Scientist: How does a minibinder grip a helical surface where oily side chains lie among charged and polar ones? The target is the Pseudomonas flagella synthesis protein FlgN: MSQKAKLLAVIESDIAADLEAFGQVLPLLDELHDRLLAHDGLAIEALNRRLDPWLAAIAERDARRGKILGAFGLSMDAASMARLLAAYPASQREALTRQWQRLGEIAHDCRQRNERNGRLLAMHNEILSQLLTGAGQEVTVYGQQGY

The starting binder is: DEARELIRRYRRARRSGDRDEKRRIRAAAQELARENEAQSAIIRYFLALESAERLNRRFFRRIHERLLRFA

Modelled complex:
Amino acid sequence: MSQKAKLLAVIESDIAADLEAFGQVLPLLDELHDRLLAHDGLAIEALNRRLDPWLAAIAERDARRGKILGAFGLSMDAASMARLLAAYPASQREALTRQWQRLGEIAHDCRQRNERNGRLLAMHNEILSQLLTGAGQEVTVYGQQGY
Amino acid sequence: DEARELIRRYRRARRSGDRDEKRRIRAAAQELARENEAQSAIIRYFLALESAERLNRRFFRRIHERLLRFA
Repeated sequence: MSQKAKLLAVIESDIAADLEAFGQVLPLLDELHDRLLAHDGLAIEALNRRLDPWLAAIAERDARRGKILGAFGLSMDAASMARLLAAYPASQREALTRQWQRLGEIAHDCRQRNERNGRLLAMHNEILSQLLTGAGQEVTVYGQQGY
Repeated sequence: DEARELIRRYRRARRSGDRDEKRRIRAAAQELARENEAQSAIIRYFLALESAERLNRRFFRRIHERLLRFA
């Protein structure tokens, strides 16, 4: 197997792995939203632990995709990826292009969930900051003990 | 109390970008949560929020800024 064929096989395998990973991530981000609304710290912590390895693997494959594109003299953009997909045998090209398009769609859905969760996190951090500001201002409660 | 002081220290370390101090404080907070049931709820909630925010930022860097440039 040529080195070019090996690199193309990695891209194909990584697209399939990312489809699986984002498919697992999407419902977890929906559950995280619900746990944030419920202020369920234990569930939030458990979901973060479940999400972490998926995101680490996605990041690793993204870095590898960039290196492979670079090895072909290409860039990290849509036009370069389209050129890379065109290098596959015709029998595989249409199916792989559909998989890549689907990956973009589900990644965009995950982005929307992450942005929604980010807004809730900002709200929760503001509430916690207000609670800590009260503590940091030295609130005196003498009536409870001295009177 | 000790839990609130750890949370304040963590937030200062986050603002200054001191990763080693953040790691040390997170470990201390986890130990405090195991040792003190009365303070457990607020410190566990803080740790859960910090973990979720870290994951949110990783998702932003890896998905928002990188992969979706292809889409």

Colleague: It must cover the oily patches without stranding polar groups. All structures and outcomes here are computed, so real binding may differ. Swaps are always in the binder, and the residues they contact are the target's.

Scientist: Phe60 grazes target Asn114, and Ile63 rests on Phe22. Should I expect Phe60Ile with Ile63Met to change binding?

Colleague: Predicted binding stays about level, so the start remains the running best. Met63 also reaches Ile58, apparently to little effect.

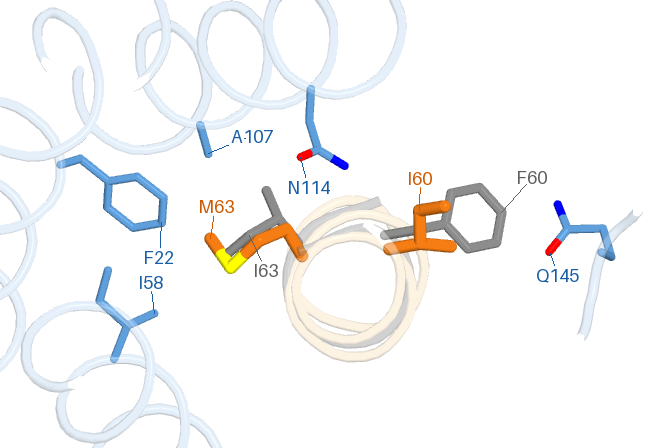
Phe60Ile and Ile63Met near target Phe22, Ile58 and Asn114, with old side chains gray, new ones orange and target residues blue. Throughout, dashed lines are the polar contacts of just the one model drawn; a bond that most other predictions lack is treated as absent in the text.

Scientist: Arg4 touches Leu132, while Phe59 meets Val25, Leu29, Leu55, Cys110 and Asn114. Is the Arg4Leu, Phe59Met mutant a better binder?

Colleague: Yes, by prediction, and it becomes the running best. Leu4 offers Leu132 a nonpolar partner, and Met59 keeps Leu29, Leu55 and Asn114. Flexible methionine may help its neighbors settle, but either swap could be responsible.

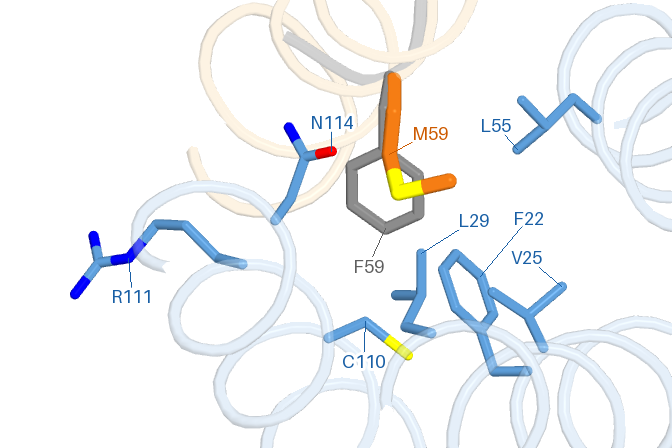
Phe59Met among target Val25, Leu29, Leu55 and Asn114.

Scientist: Binder Leu67 contacts Phe22, Trp100 and Ala107. What does Leu67Lys do, together with Met59Ala?

Colleague: Computed binding is about unchanged, and neither is kept. Ala59 retains only target Leu55, and Lys67 makes a backbone hydrogen bond with Ala78. The binder shifts position, perhaps compensating for lost packing.

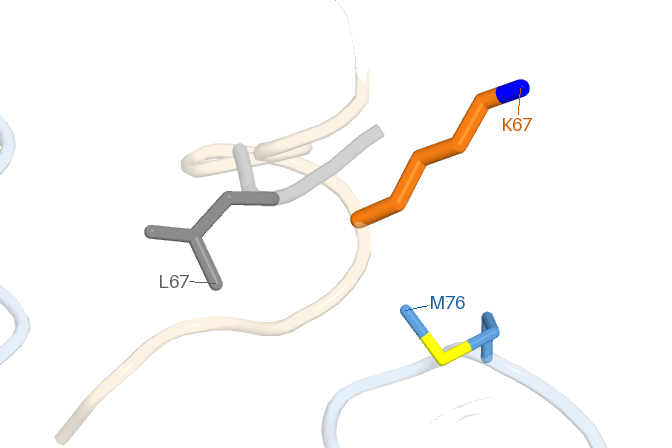
Leu67Lys near target Met76, with the old binder overlaid on the new pose.

Scientist: With Leu67 on that patch and Phe60 skimming Asn114, would Phe60Arg plus Leu67Phe change binding?

Colleague: For the better, in the model, and both carry forward. Phe67 adds Arg65 and Leu103 to leucine's partners, while Arg60 only brushes Asn114 and Glu115. The ring plausibly fills the hollow better, though its effect isn't isolated.

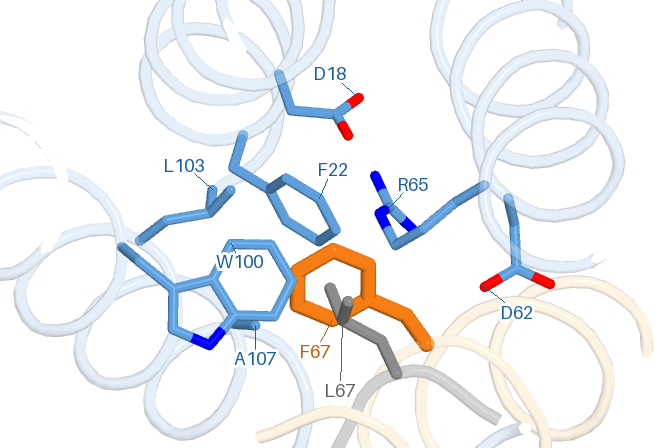
Leu67Phe beside target Phe22, Arg65, Trp100 and Leu103.

Scientist: Ala48 lies against Gly41, Ile44 and Glu45, and Arg66 forms a salt bridge with Asp62. Does Ala48Val with Arg66Glu beat the running best?

Colleague: No, they're predicted to be on par, so it stands. Val48 moves to His39, and Glu66 puts like charges together at Asp62. New contacts around target Leu131 may offset that.

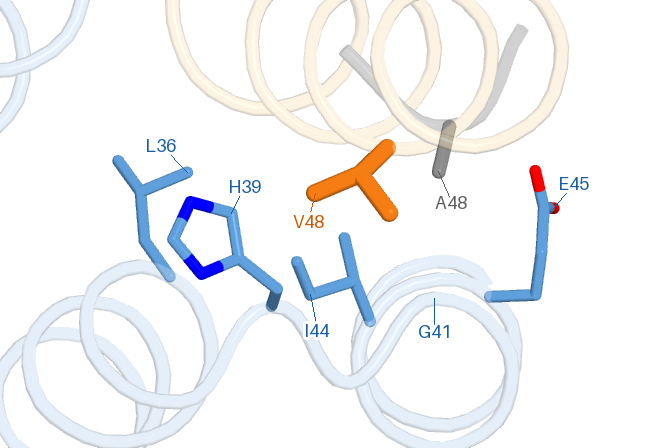
Ala48Val near target His39, Gly41, Ile44 and Glu45.

Scientist: Arg60 has little contact, whereas Phe70 meets Arg65, Leu69, Met76, Asp77 and Trp100. What is the impact of Arg60Asn with Phe70Arg?

Colleague: Predicted binding weakens, and both are dropped. Asn60 hydrogen-bonds to Asn114, but binder His64 loses its bond there, and Arg70 merely brushes Ala78 and Gln101. Vacating a largely oily pocket is probably costly.

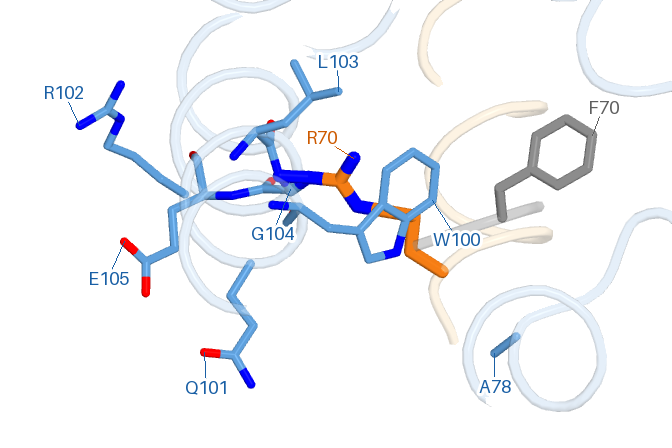
Phe70Arg near target Ala78, Trp100 and Gln101.

Scientist: Arg62 touches target Ala59, and Leu68 covers Ala107, His108 and Arg111. Would Arg62Thr with Leu68Pro leave binding intact?

Colleague: It worsens in the model, so neither stays. Thr62 adds Ile58, but Pro68 hardly reaches Arg111, and binder Phe67 loses Trp100. Proline lacks a backbone amide hydrogen and may distort the helix.

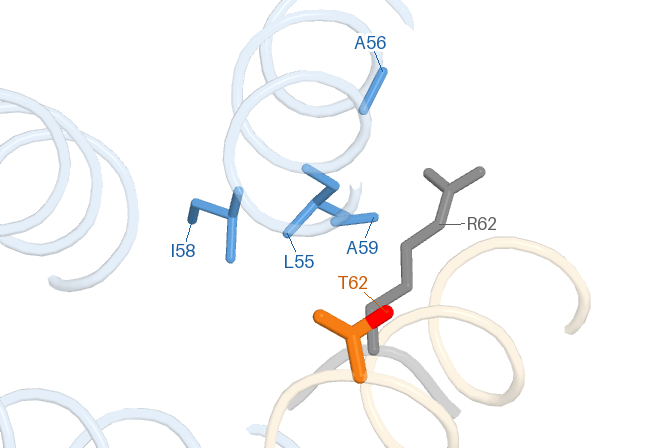
Arg62Thr beside target Ile58 and Ala59.

Scientist: Ala52 and Asn56 both touch Leu121, and Asn56 hydrogen-bonds to Asn114. Is the Ala52Lys, Asn56Leu mutant better?

Colleague: No, it's predicted to be far poorer and is discarded. Lys52 meets Leu32. Leu56 contacts Asn114, Asn117 and Leu121, retaining only a backbone hydrogen bond. I suspect a long, charged lysine fits badly in alanine's oily niche.

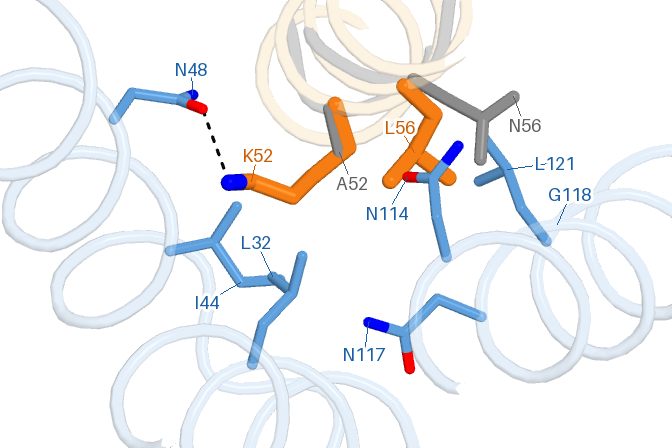
Ala52Lys and Asn56Leu near target Leu32, Asn114 and Leu121.

Scientist: Ser51 hydrogen-bonds to Asn48. Arg69 pairs with Asp62, touches Met76 and bonds to Ala78's backbone. How do Ser51Pro and Arg69Lys affect binding?

Colleague: Hardly at all, by prediction, and the running best holds. Pro51 only skims Asn48, and Lys69 keeps just the backbone bond, suggesting those side-chain interactions are dispensable.

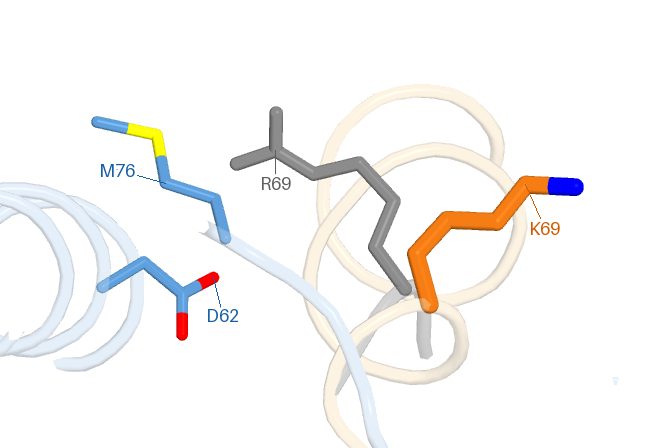
Arg69Lys near target Asp62 and Met76.

Scientist: Leu49 rests on His124, and Asn56 still bonds to Asn114. Should Leu49Ile with Asn56Tyr change binding?

Colleague: Yes, modelled binding improves, giving a new running best. Ile49 spans Leu121, His124 and Leu128. Tyr56 keeps the backbone bond and lies across Asn114, Gly118 and Leu121, where glycine likely leaves room for a ring. Asparagine's side-chain bonds thus seem replaceable.

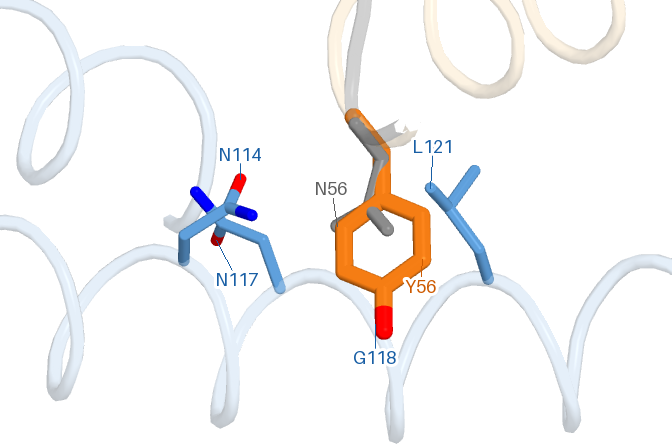
Asn56Tyr against target Asn114, Gly118 and Leu121.

Scientist: Arg11 hydrogen-bonds to Ser129 and touches Leu132, and Leu68 still covers Ala107, His108 and Arg111. Is Arg11Glu with Leu68Ser an improvement?

Colleague: No, it's a poorer binder by prediction, and is set aside. Glu11 scarcely reaches its partners, and Ser68 only grazes Arg111. Both may be too short.

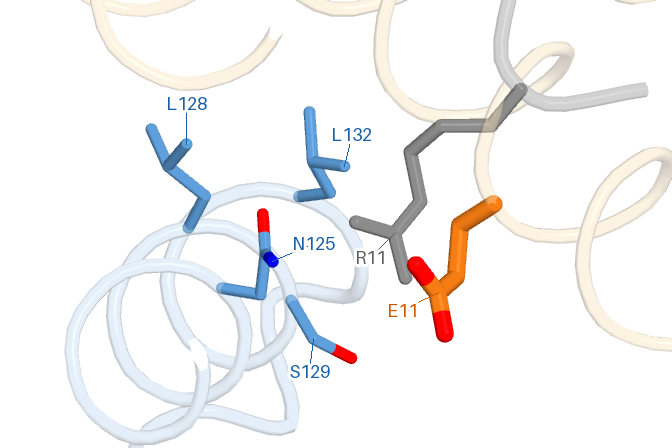
Arg11Glu near target Ser129 and Leu132.

Scientist: Ser51 now has a backbone bond to Asn48, and Arg62 touches target Ala59. What do Ser51Asp and Arg62Tyr do?

Colleague: Computed binding strengthens, and both are kept. Asp51 leans on Asn48 and Tyr62 on Ala59, much as before. A new salt bridge from binder Arg54 to target Asp52 may contribute.

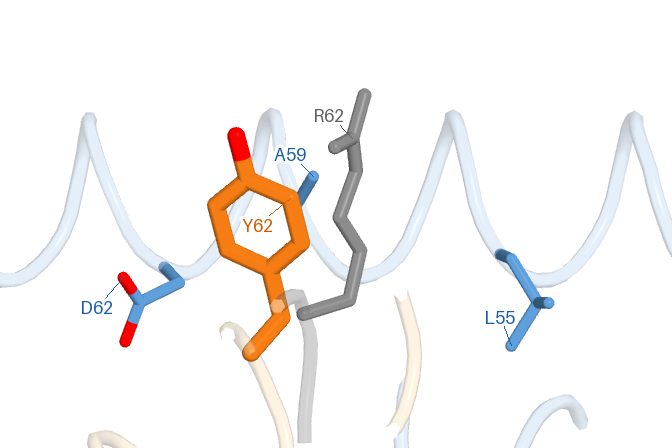
Arg62Tyr beside target Leu55, Ala59 and Asp62.

Scientist: Arg60 grazes Asn114, and Phe67 sits among Phe22, Arg65, Trp100, Leu103 and Ala107. Would Arg60Gly with Phe67Tyr preserve binding?

Colleague: No, the prediction worsens, so both are dropped. Tyr67 hydrogen-bonds to Asp18 and Arg65 but leaves Trp100 and Ala107. Its hydroxyl may draw the ring away, or Gly60 may loosen the helix.

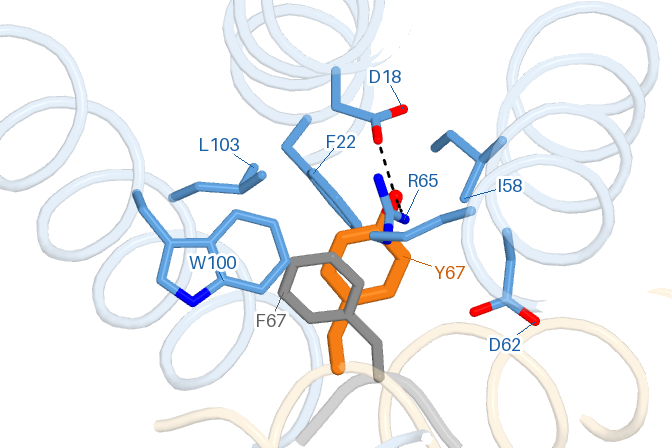
Phe67Tyr near target Asp18, Phe22, Arg65 and Trp100.

Scientist: Leu68 lies against Arg111 and its neighbors, and Phe70 occupies the pocket by Met76 and Trp100. Is Leu68Glu with Phe70Met better?

Colleague: No, they're on par in the model, and the running best stays. Glu68 gives up Ala107 and His108 for a salt bridge with Arg111, while Met70 trades Leu69 for Met81. Both look like even exchanges.

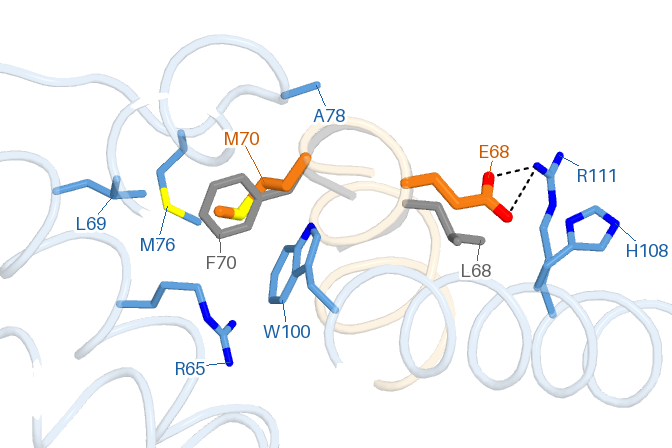
Leu68Glu and Phe70Met near target Arg111, Met76 and Trp100.

Scientist: Arg9 has no lasting target contact, and Phe70 is in that same pocket. What is the impact of Arg9Ala with Phe70Leu?

Colleague: Predicted binding increases, and both carry forward. Ala9 has no steady partner either, and Leu70 keeps phenylalanine's partners except Leu69. The contacts don't explain the gain.

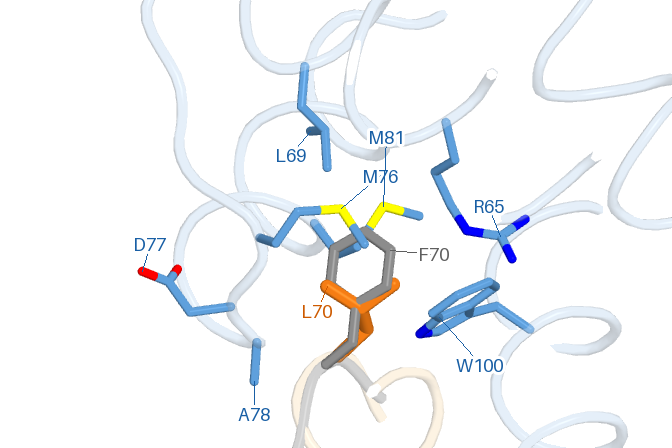
Phe70Leu among target Arg65, Met76, Asp77 and Trp100.

Scientist: Met59 meets target Leu29, Leu55 and Asn114, and Leu68 covers Ala107, His108 and Arg111. Would Met59Arg with Leu68Ile change binding?

Colleague: For the worse, as modelled, so neither is kept. Arg59 adds a hydrogen bond to Asn114 but brings charge beside two leucines, a likely penalty. Ile68 loses His108, which may also matter.

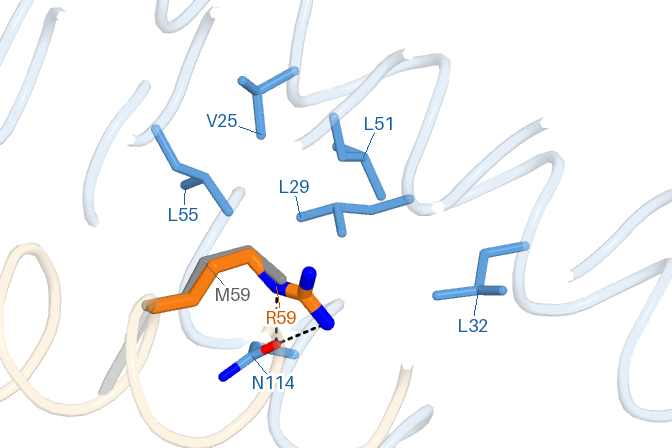
Met59Arg among target Leu29, Leu55 and Asn114.

Scientist: Which design comes out best overall?

Colleague: The one combining Arg4Leu, Arg9Ala, Leu49Ile, Ser51Asp, Asn56Tyr, Phe59Met, Phe60Arg, Arg62Tyr, Leu67Phe and Phe70Leu. It is predicted to bind far better than the start, with a confidently modelled interface: DEALELIRAYRRARRSGDRDEKRRIRAAAQELARENEAQSAIIRYFLAIEDAERLYRRMRRYIHERFLRLA

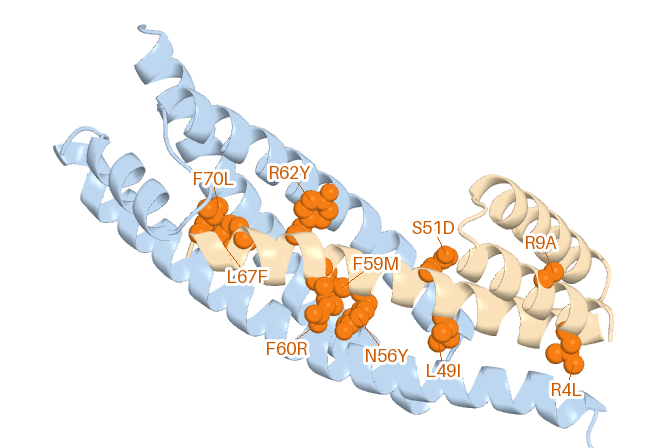
The final complex, with the target pale blue, the binder pale orange and side chains that differ from the start as orange spheres.

Scientist: So what does this target want?

Colleague: The predictions favor a mostly nonpolar face on the binder's third helix. That means Ile49, small Ala52 and aromatic Tyr56 around target Leu121, flexible Met59 by Leu29 and Leu55, and Phe67 and Leu70 around Trp100. Binder position 68 suits leucine, or glutamate paired with target Arg111. On the first helix, Leu4 and Arg11 cover target Leu132, with Arg11 also bonding to Ser129.

Since the swaps come in pairs, individual effects are inferred. Still, the predictions argue against positive charge at binder positions 52, 59 and 70, proline or serine at 68, and giving up oily packing for extra hydrogen bonds.